Q: What surface of the target does this minibinder cover?

A: The target is an RNA polymerase sigma-70 region 2 domain-containing protein, and the binder lies across a patch of helices and an adjoining loop, where aromatic and small side chains sit beside arginines. All structures and binding effects here are computed predictions, not measurements.

Q: Here is the target: MQPLSQRVIHQKQSADQQAGLSGDELFLIALKTHDPATFKVLYKRYSAALYGNIIRRVRDEEKAKLILEQTFCEAWQSFSQFDQTKFRIFTWINQFALQNIKKSTS

And here is the 82-residue starting binder: MSAEEVREARVLYVEHMLEEMEDLLAKLENEPVSPGERRAALAFIRTALEDFREKAAEIRMSPRLRRRIERARRRYERLRRQ

Folding the sequences together gives this model.
Amino acid sequence: MQPLSQRVIHQKQSADQQAGLSGDELFLIALKTHDPATFKVLYKRYSAALYGNIIRRVRDEEKAKLILEQTFCEAWQSFSQFDQTKFRIFTWINQFALQNIKKSTS
Amino acid sequence: MSAEEVREARVLYVEHMLEEMEDLLAKLENEPVSPGERRAALAFIRTALEDFREKAAEIRMSPRLRRRIERARRRYERLRRQ
């Protein structure tokens, strides 16, 4: 399933290098190449929702802010590994948050 | 953050998780998937639905959001029984 999706995307890029990419594809490419402007958009889009999950579980505002910062730092360092065929990007970032919550409570 | 802002943030979290659940439900309904992939998707959906139920009293959900969650729950139950 995923190899076929990747193969179709590859063929499209080969046939139409100028403007064949969707806005979502361009966004992901920018994230994977560590574009700081795109990271700011990602943070603005998802930080409130992630904070909502974190604060509910740790119930400490200062700790929740530190976990949120750590979560985005780890996501930033790992964007090259993100696979959009497996997760929505929110769900993938949330996995870092859940791990960091566990570490803070162990 | 104010208590209202925290409640709004929790609603945003639910909306994002629901989008993932709806994508997984559609995949299970419309595509063949391996038994392992099926188990993982159903486990994700079940865990998210349980989380929503445990926190429902803490979150002011719109009637529209509640209907989406209930619809997702019914879709999950149908798939689980297959």

What happens with the binder swaps E20Q and K55R together?

A: E20, on helix 1, touches target R88 and T91, hydrogen bonding to T91 and the R88 backbone. K55, on helix 2, rests against the like-charged target R56. The variant is predicted to bind much more tightly and becomes the running best. Q20 keeps both hydrogen bonds and packs against target F87 and T91. R55 hydrogen bonds to target N53, though near the positive R56 and R57. Binder A9 also gains contact with target A48, and binder E58 forms a salt bridge with target R56. Either swap could account for the gain.

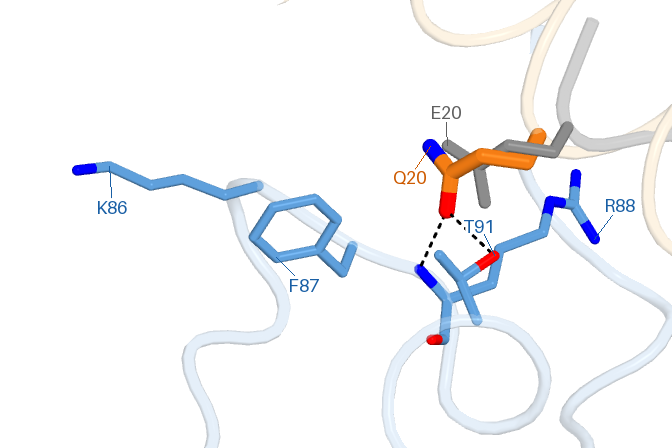
E20Q beside target F87, R88 and T91, with the old side chain gray, the new one orange and target residues blue. Each close-up shows one of several predicted models, with close polar atoms joined by dashes; the discussion ignores those that don't recur across predictions.

Q: What about E19Y?

A: E19, on helix 1, lies against target R88 in a salt bridge. Tyrosine is expected to reduce affinity sharply. No reliable bound arrangement emerges, plausibly because a neutral ring cannot replace the charge pairing.

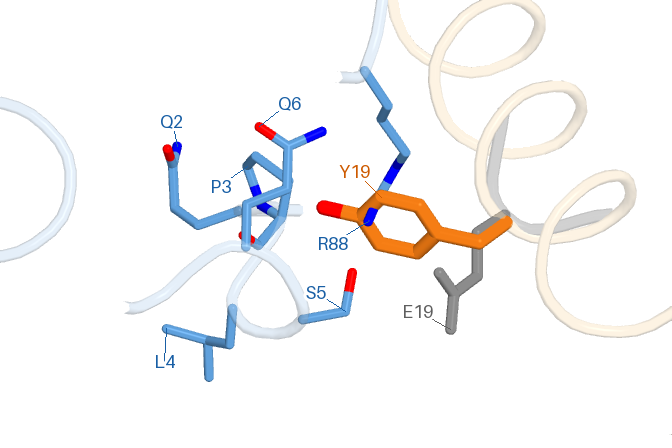
E19Y laid onto the earlier pose, near target R88 and Q2 through Q6.

Q: And H16F with E58R?

A: H16, on helix 1, nestles against target Y46 and F90, while E58, on helix 2, pairs with target R56. This variant is predicted to bind far more weakly, and its placement is uncertain. Losing histidine's polar nitrogens or putting a positive charge beside R56 could be responsible.

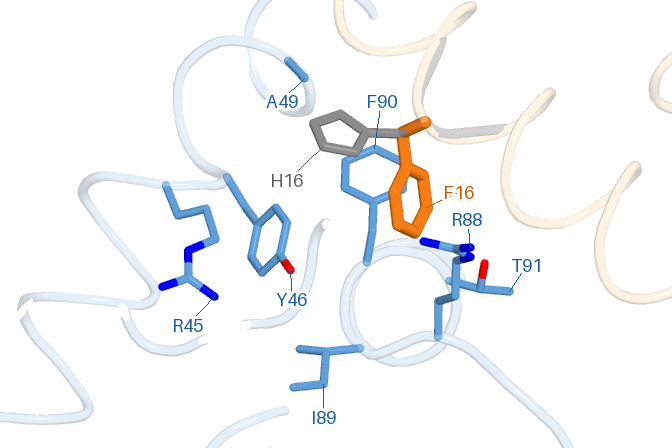
H16F laid onto the earlier pose, near target Y46, A49 and F90.

Q: How do R10I and H16I fare?

A: R10, on helix 1, touches target G52 and R56, and H16 meets target Y46 and F90. The pair is expected to reduce affinity. Both isoleucines keep those partners. Binder A9 loses target A48, while binder Q20 and F44 gain target R88 and F87, respectively. These contacts do not clearly explain the decline.

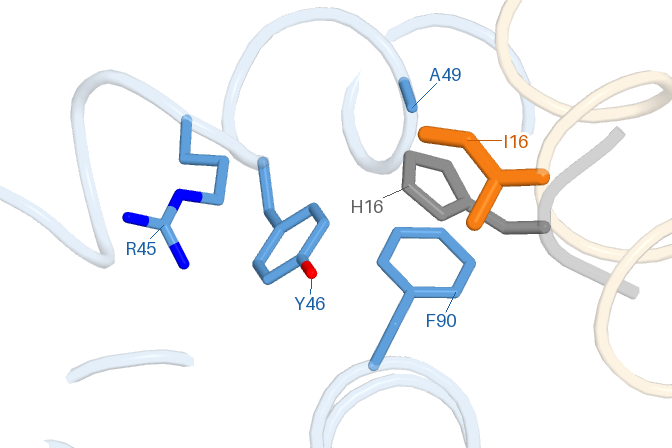
H16I beside target R45, Y46, A49 and F90.

Q: What if A9S accompanies H16V?

A: A9, on helix 1, touches target A48, and H16 sits against the target's two aromatic rings. Much weaker binding is predicted, with no dependable pose. Valine may be too short to cover the rings, or serine may suit the small nonpolar contact poorly.

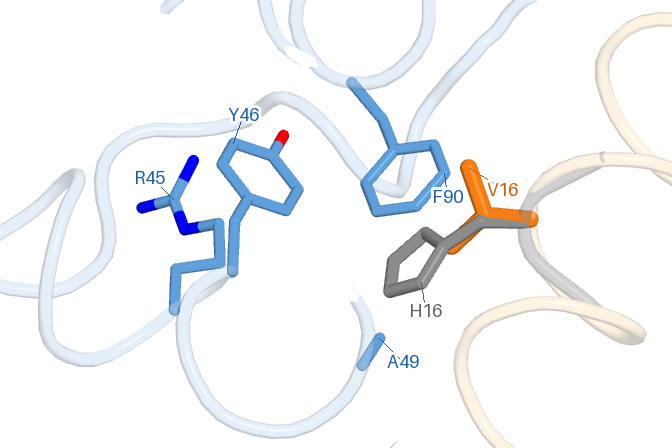
H16V laid onto the earlier pose, near target Y46 and F90.

Q: What does Y13L do alone?

A: Y13, on helix 1, contacts target A49, N53, F90 and N94, and hydrogen bonds to N94. Leucine is expected to reduce affinity greatly. Its contacts cannot be assigned, but it lacks both the broad ring and the hydroxyl that probably suit this partly polar site.

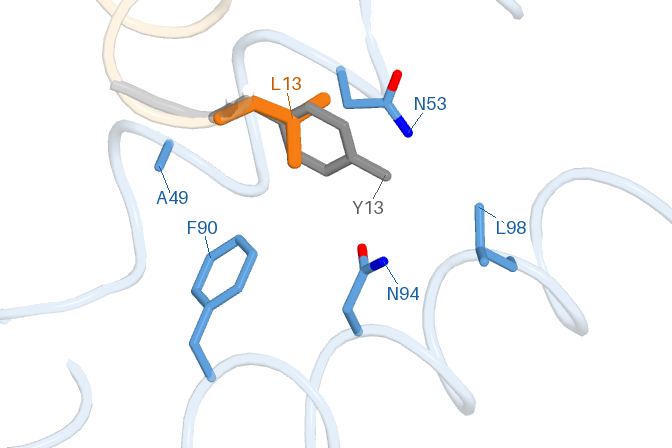
Y13L laid onto the earlier pose, among target A49, N53, F90 and N94.

Q: And Q20W?

A: Q20 touches target F87 and hydrogen bonds to T91 and the R88 backbone. The variant is predicted to bind far more weakly and finds no convincing placement. A bulky indole probably cannot reproduce the amide's hydrogen bonds against the loop.

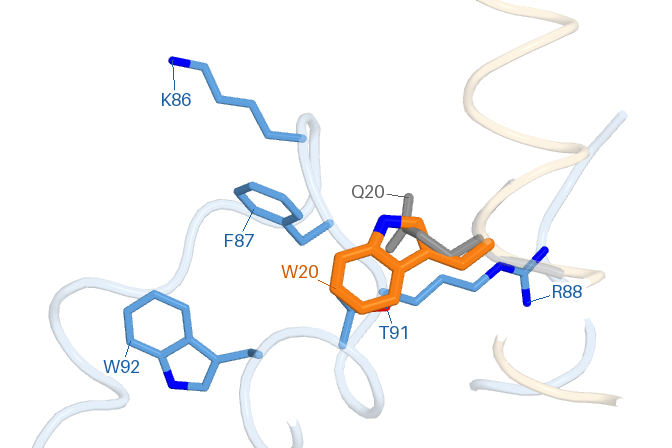
Q20W laid onto the earlier pose, near target F87, R88 and T91.

Q: What comes of L12F with L24E?

A: Both are on helix 1, where L12 rests on target A49 and L24 only grazes target K86. A large loss of affinity is expected, and the bound geometry is unresolved. Phenylalanine might crowd A49, or glutamate might disturb the binder's own packing.

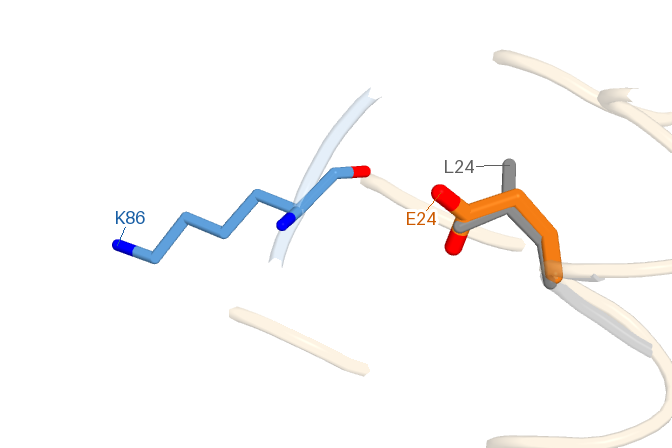
L24E laid onto the earlier pose, near target K86.

Q: How about E19Y with L24Y?

A: E19 pairs with target R88, and L24 lies at the fringe by target K86. This combination is predicted to bind much more weakly, without a trustworthy pose. E19Y is already damaging alone, so the lost salt bridge may suffice, leaving the effect of L24Y unknown.

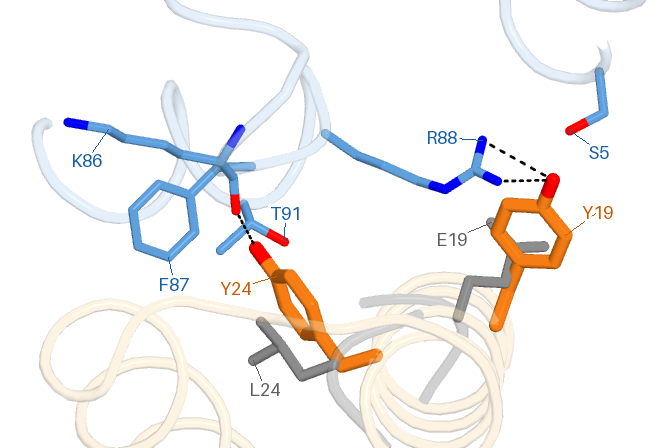
E19Y and L24Y with target K86, F87, R88 and T91.

Q: What about M21V?

A: M21, on helix 1, makes no lasting contact with the target. The swap is expected to enhance affinity, and it joins E20Q and K55R in the running best. Valine has no steady target contact either, so contacts do not explain the gain. An effect on the binder's internal packing is one possibility.

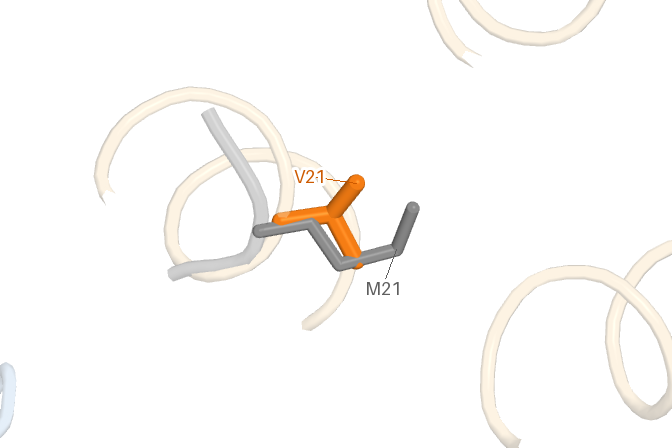
M21V, with no target residue close enough to be drawn.

Q: What do D51Q and E58W do from there?

A: D51 and E58, on helix 2, both form salt bridges with target R56. The variant is predicted to bind far more weakly, with no settled position. Removing both acids likely leaves that arginine without a countercharge, though tryptophan's bulk could also matter.

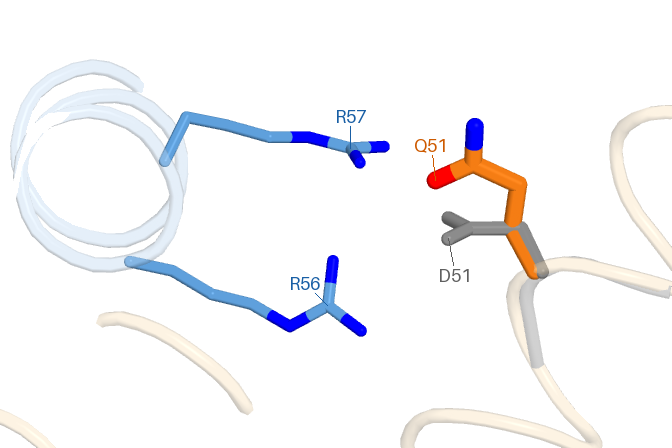
D51Q laid onto the earlier pose, near target R56 and R57.

Q: And E19F?

A: E19 makes its salt bridge with target R88. Phenylalanine is expected to reduce affinity steeply. The binder shifts, F19 has no consistent target partner, and binder D51 loses its bridge to target R56. Together with E19Y, this suggests that the position needs charge more than aromatic surface.

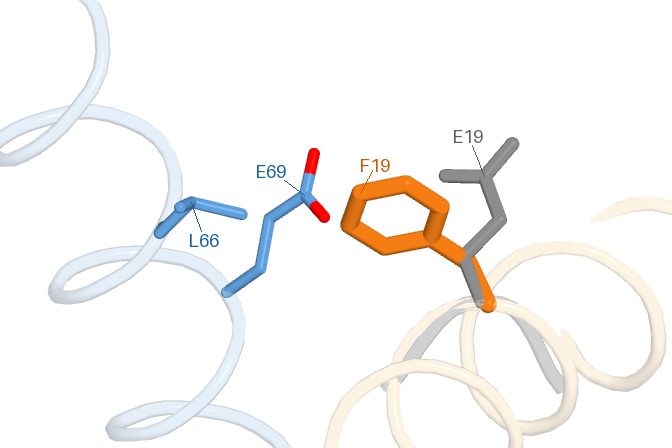
E19F with the old binder laid onto the new pose, near target L66 and E69.

Q: How does D23E with E58F turn out?

A: D23, on helix 1, lies against target R88 in a salt bridge, and E58 pairs with target R56. Predicted binding is much weaker, and no clear pose results. Glutamate keeps the charge but may overshoot R88, while phenylalanine removes a charge pair. Their effects cannot be separated.

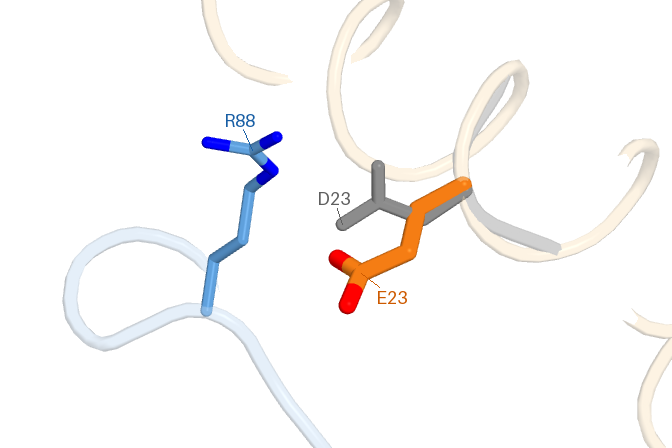
D23E laid onto the earlier pose, beside target R88.

Q: What about V6Y with Y13Q?

A: V6, on helix 1, brushes target Y51 and I55, while Y13 sits among target A49, N53, F90 and N94. These swaps are expected to reduce affinity greatly, leaving the placement in doubt. Losing the ring at 13 would fit the Y13L result, although added bulk at 6 may contribute.

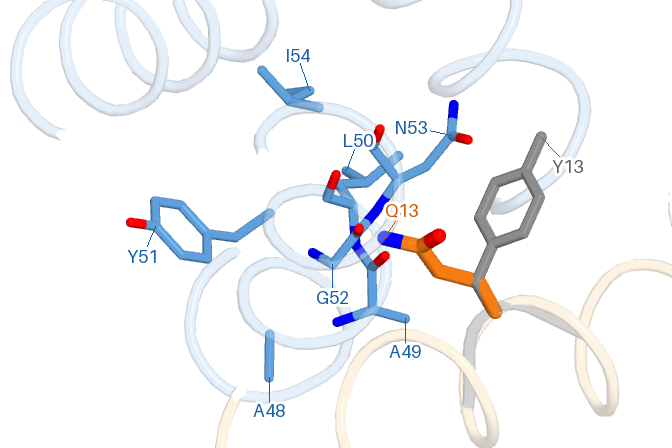
Y13Q laid onto the earlier pose, near target A49, G52 and N53.

Q: And Y13R by itself?

A: Y13 packs into that same site and hydrogen bonds to target N94. With arginine, the design is predicted to bind far more weakly, and its contacts are uncertain. Length and hydrogen bond donors apparently cannot replace tyrosine, and the positive target R56 nearby may add repulsion.

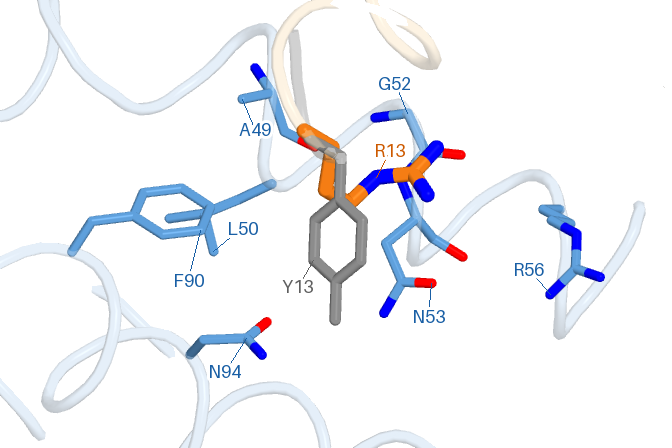
Y13R laid onto the earlier pose, near target N53, R56, F90 and N94.

Q: What does R55Q do?

A: R55 hydrogen bonds to target N53 and leans on R56, close to the positive charges of both R56 and R57. The variant is predicted to bind more tightly and becomes the running best. Q55 still touches target R56, and binder Y13 gains a hydrogen bond to target N53, although binder E58 loses its salt bridge. Relief of charge repulsion is a likely reason.

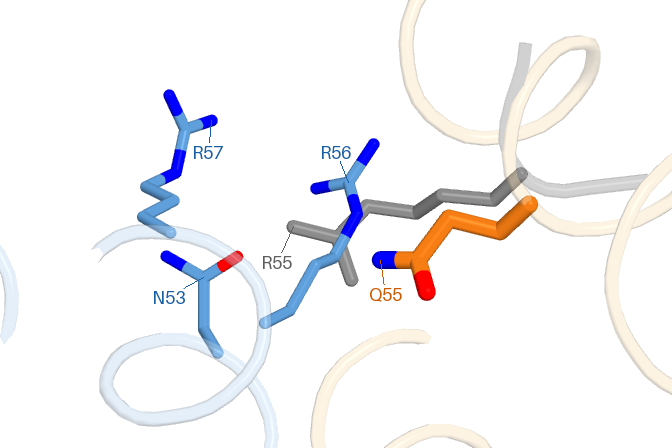
R55Q beside target N53, R56 and R57.

Q: How about L12E with Y13M?

A: L12 touches target A49, and Y13 now hydrogen bonds to both target N53 and N94 while contacting A49 and F90. The pair is expected to reduce affinity severely. The binder moves: E12 has no stable target contact, M13 meets target F87, T91 and Q95, and binder Q20 loses F87. Either losing the ring or charging a nonpolar contact could dislodge the helix.

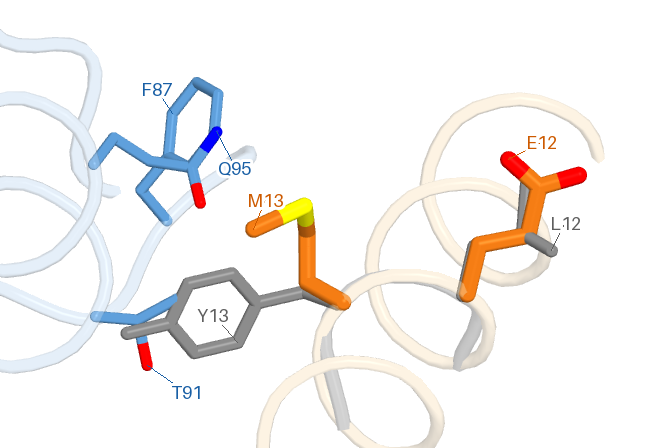
Y13M and L12E with the old binder laid onto the new pose, near target F87, T91 and Q95.

Q: Which design is best overall?

A: The one carrying E20Q, M21V and K55Q, the last by way of arginine. It is predicted to bind much more tightly than the start, with a confidently modelled interface.

Its sequence is: MSAEEVREARVLYVEHMLEQVEDLLAKLENEPVSPGERRAALAFIRTALEDFREQAAEIRMSPRLRRRIERARRRYERLRRQ

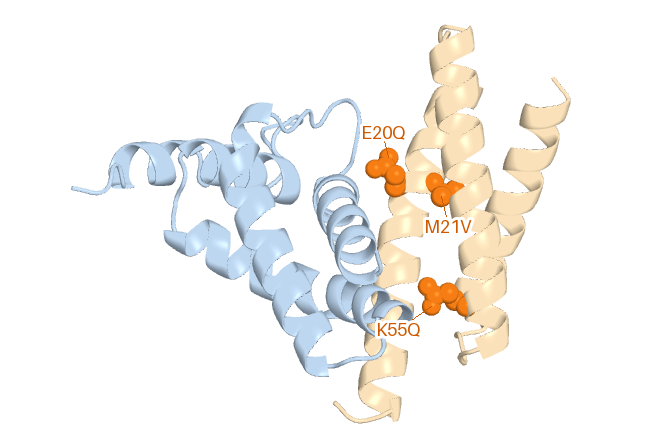
The whole final complex, with the target pale blue, the binder pale orange and side chains that differ from the start as orange spheres.

Q: What does this target want from a binder?

A: The predictions favor an interface carried mainly by helix 1. Tyrosine at 13 offers a ring to target F90 and hydrogen bonds to N53 and N94. Histidine at 16 against target Y46 and F90, and leucine at 12 against A49, look worth keeping, though neither is changed alone. Glutamine at 20 suits the target's R88 backbone and T91, and valine is preferred to methionine at 21, away from the interface.

Around the target's arginines, the predictions favor acidic or neutral partners: binder E19 and D23 for R88, binder D51 for R56 and R57, and glutamine over arginine at 55. They disfavor replacing Y13, putting aromatic rings at 19 or 20, and removing the acids at 51 and 58 together.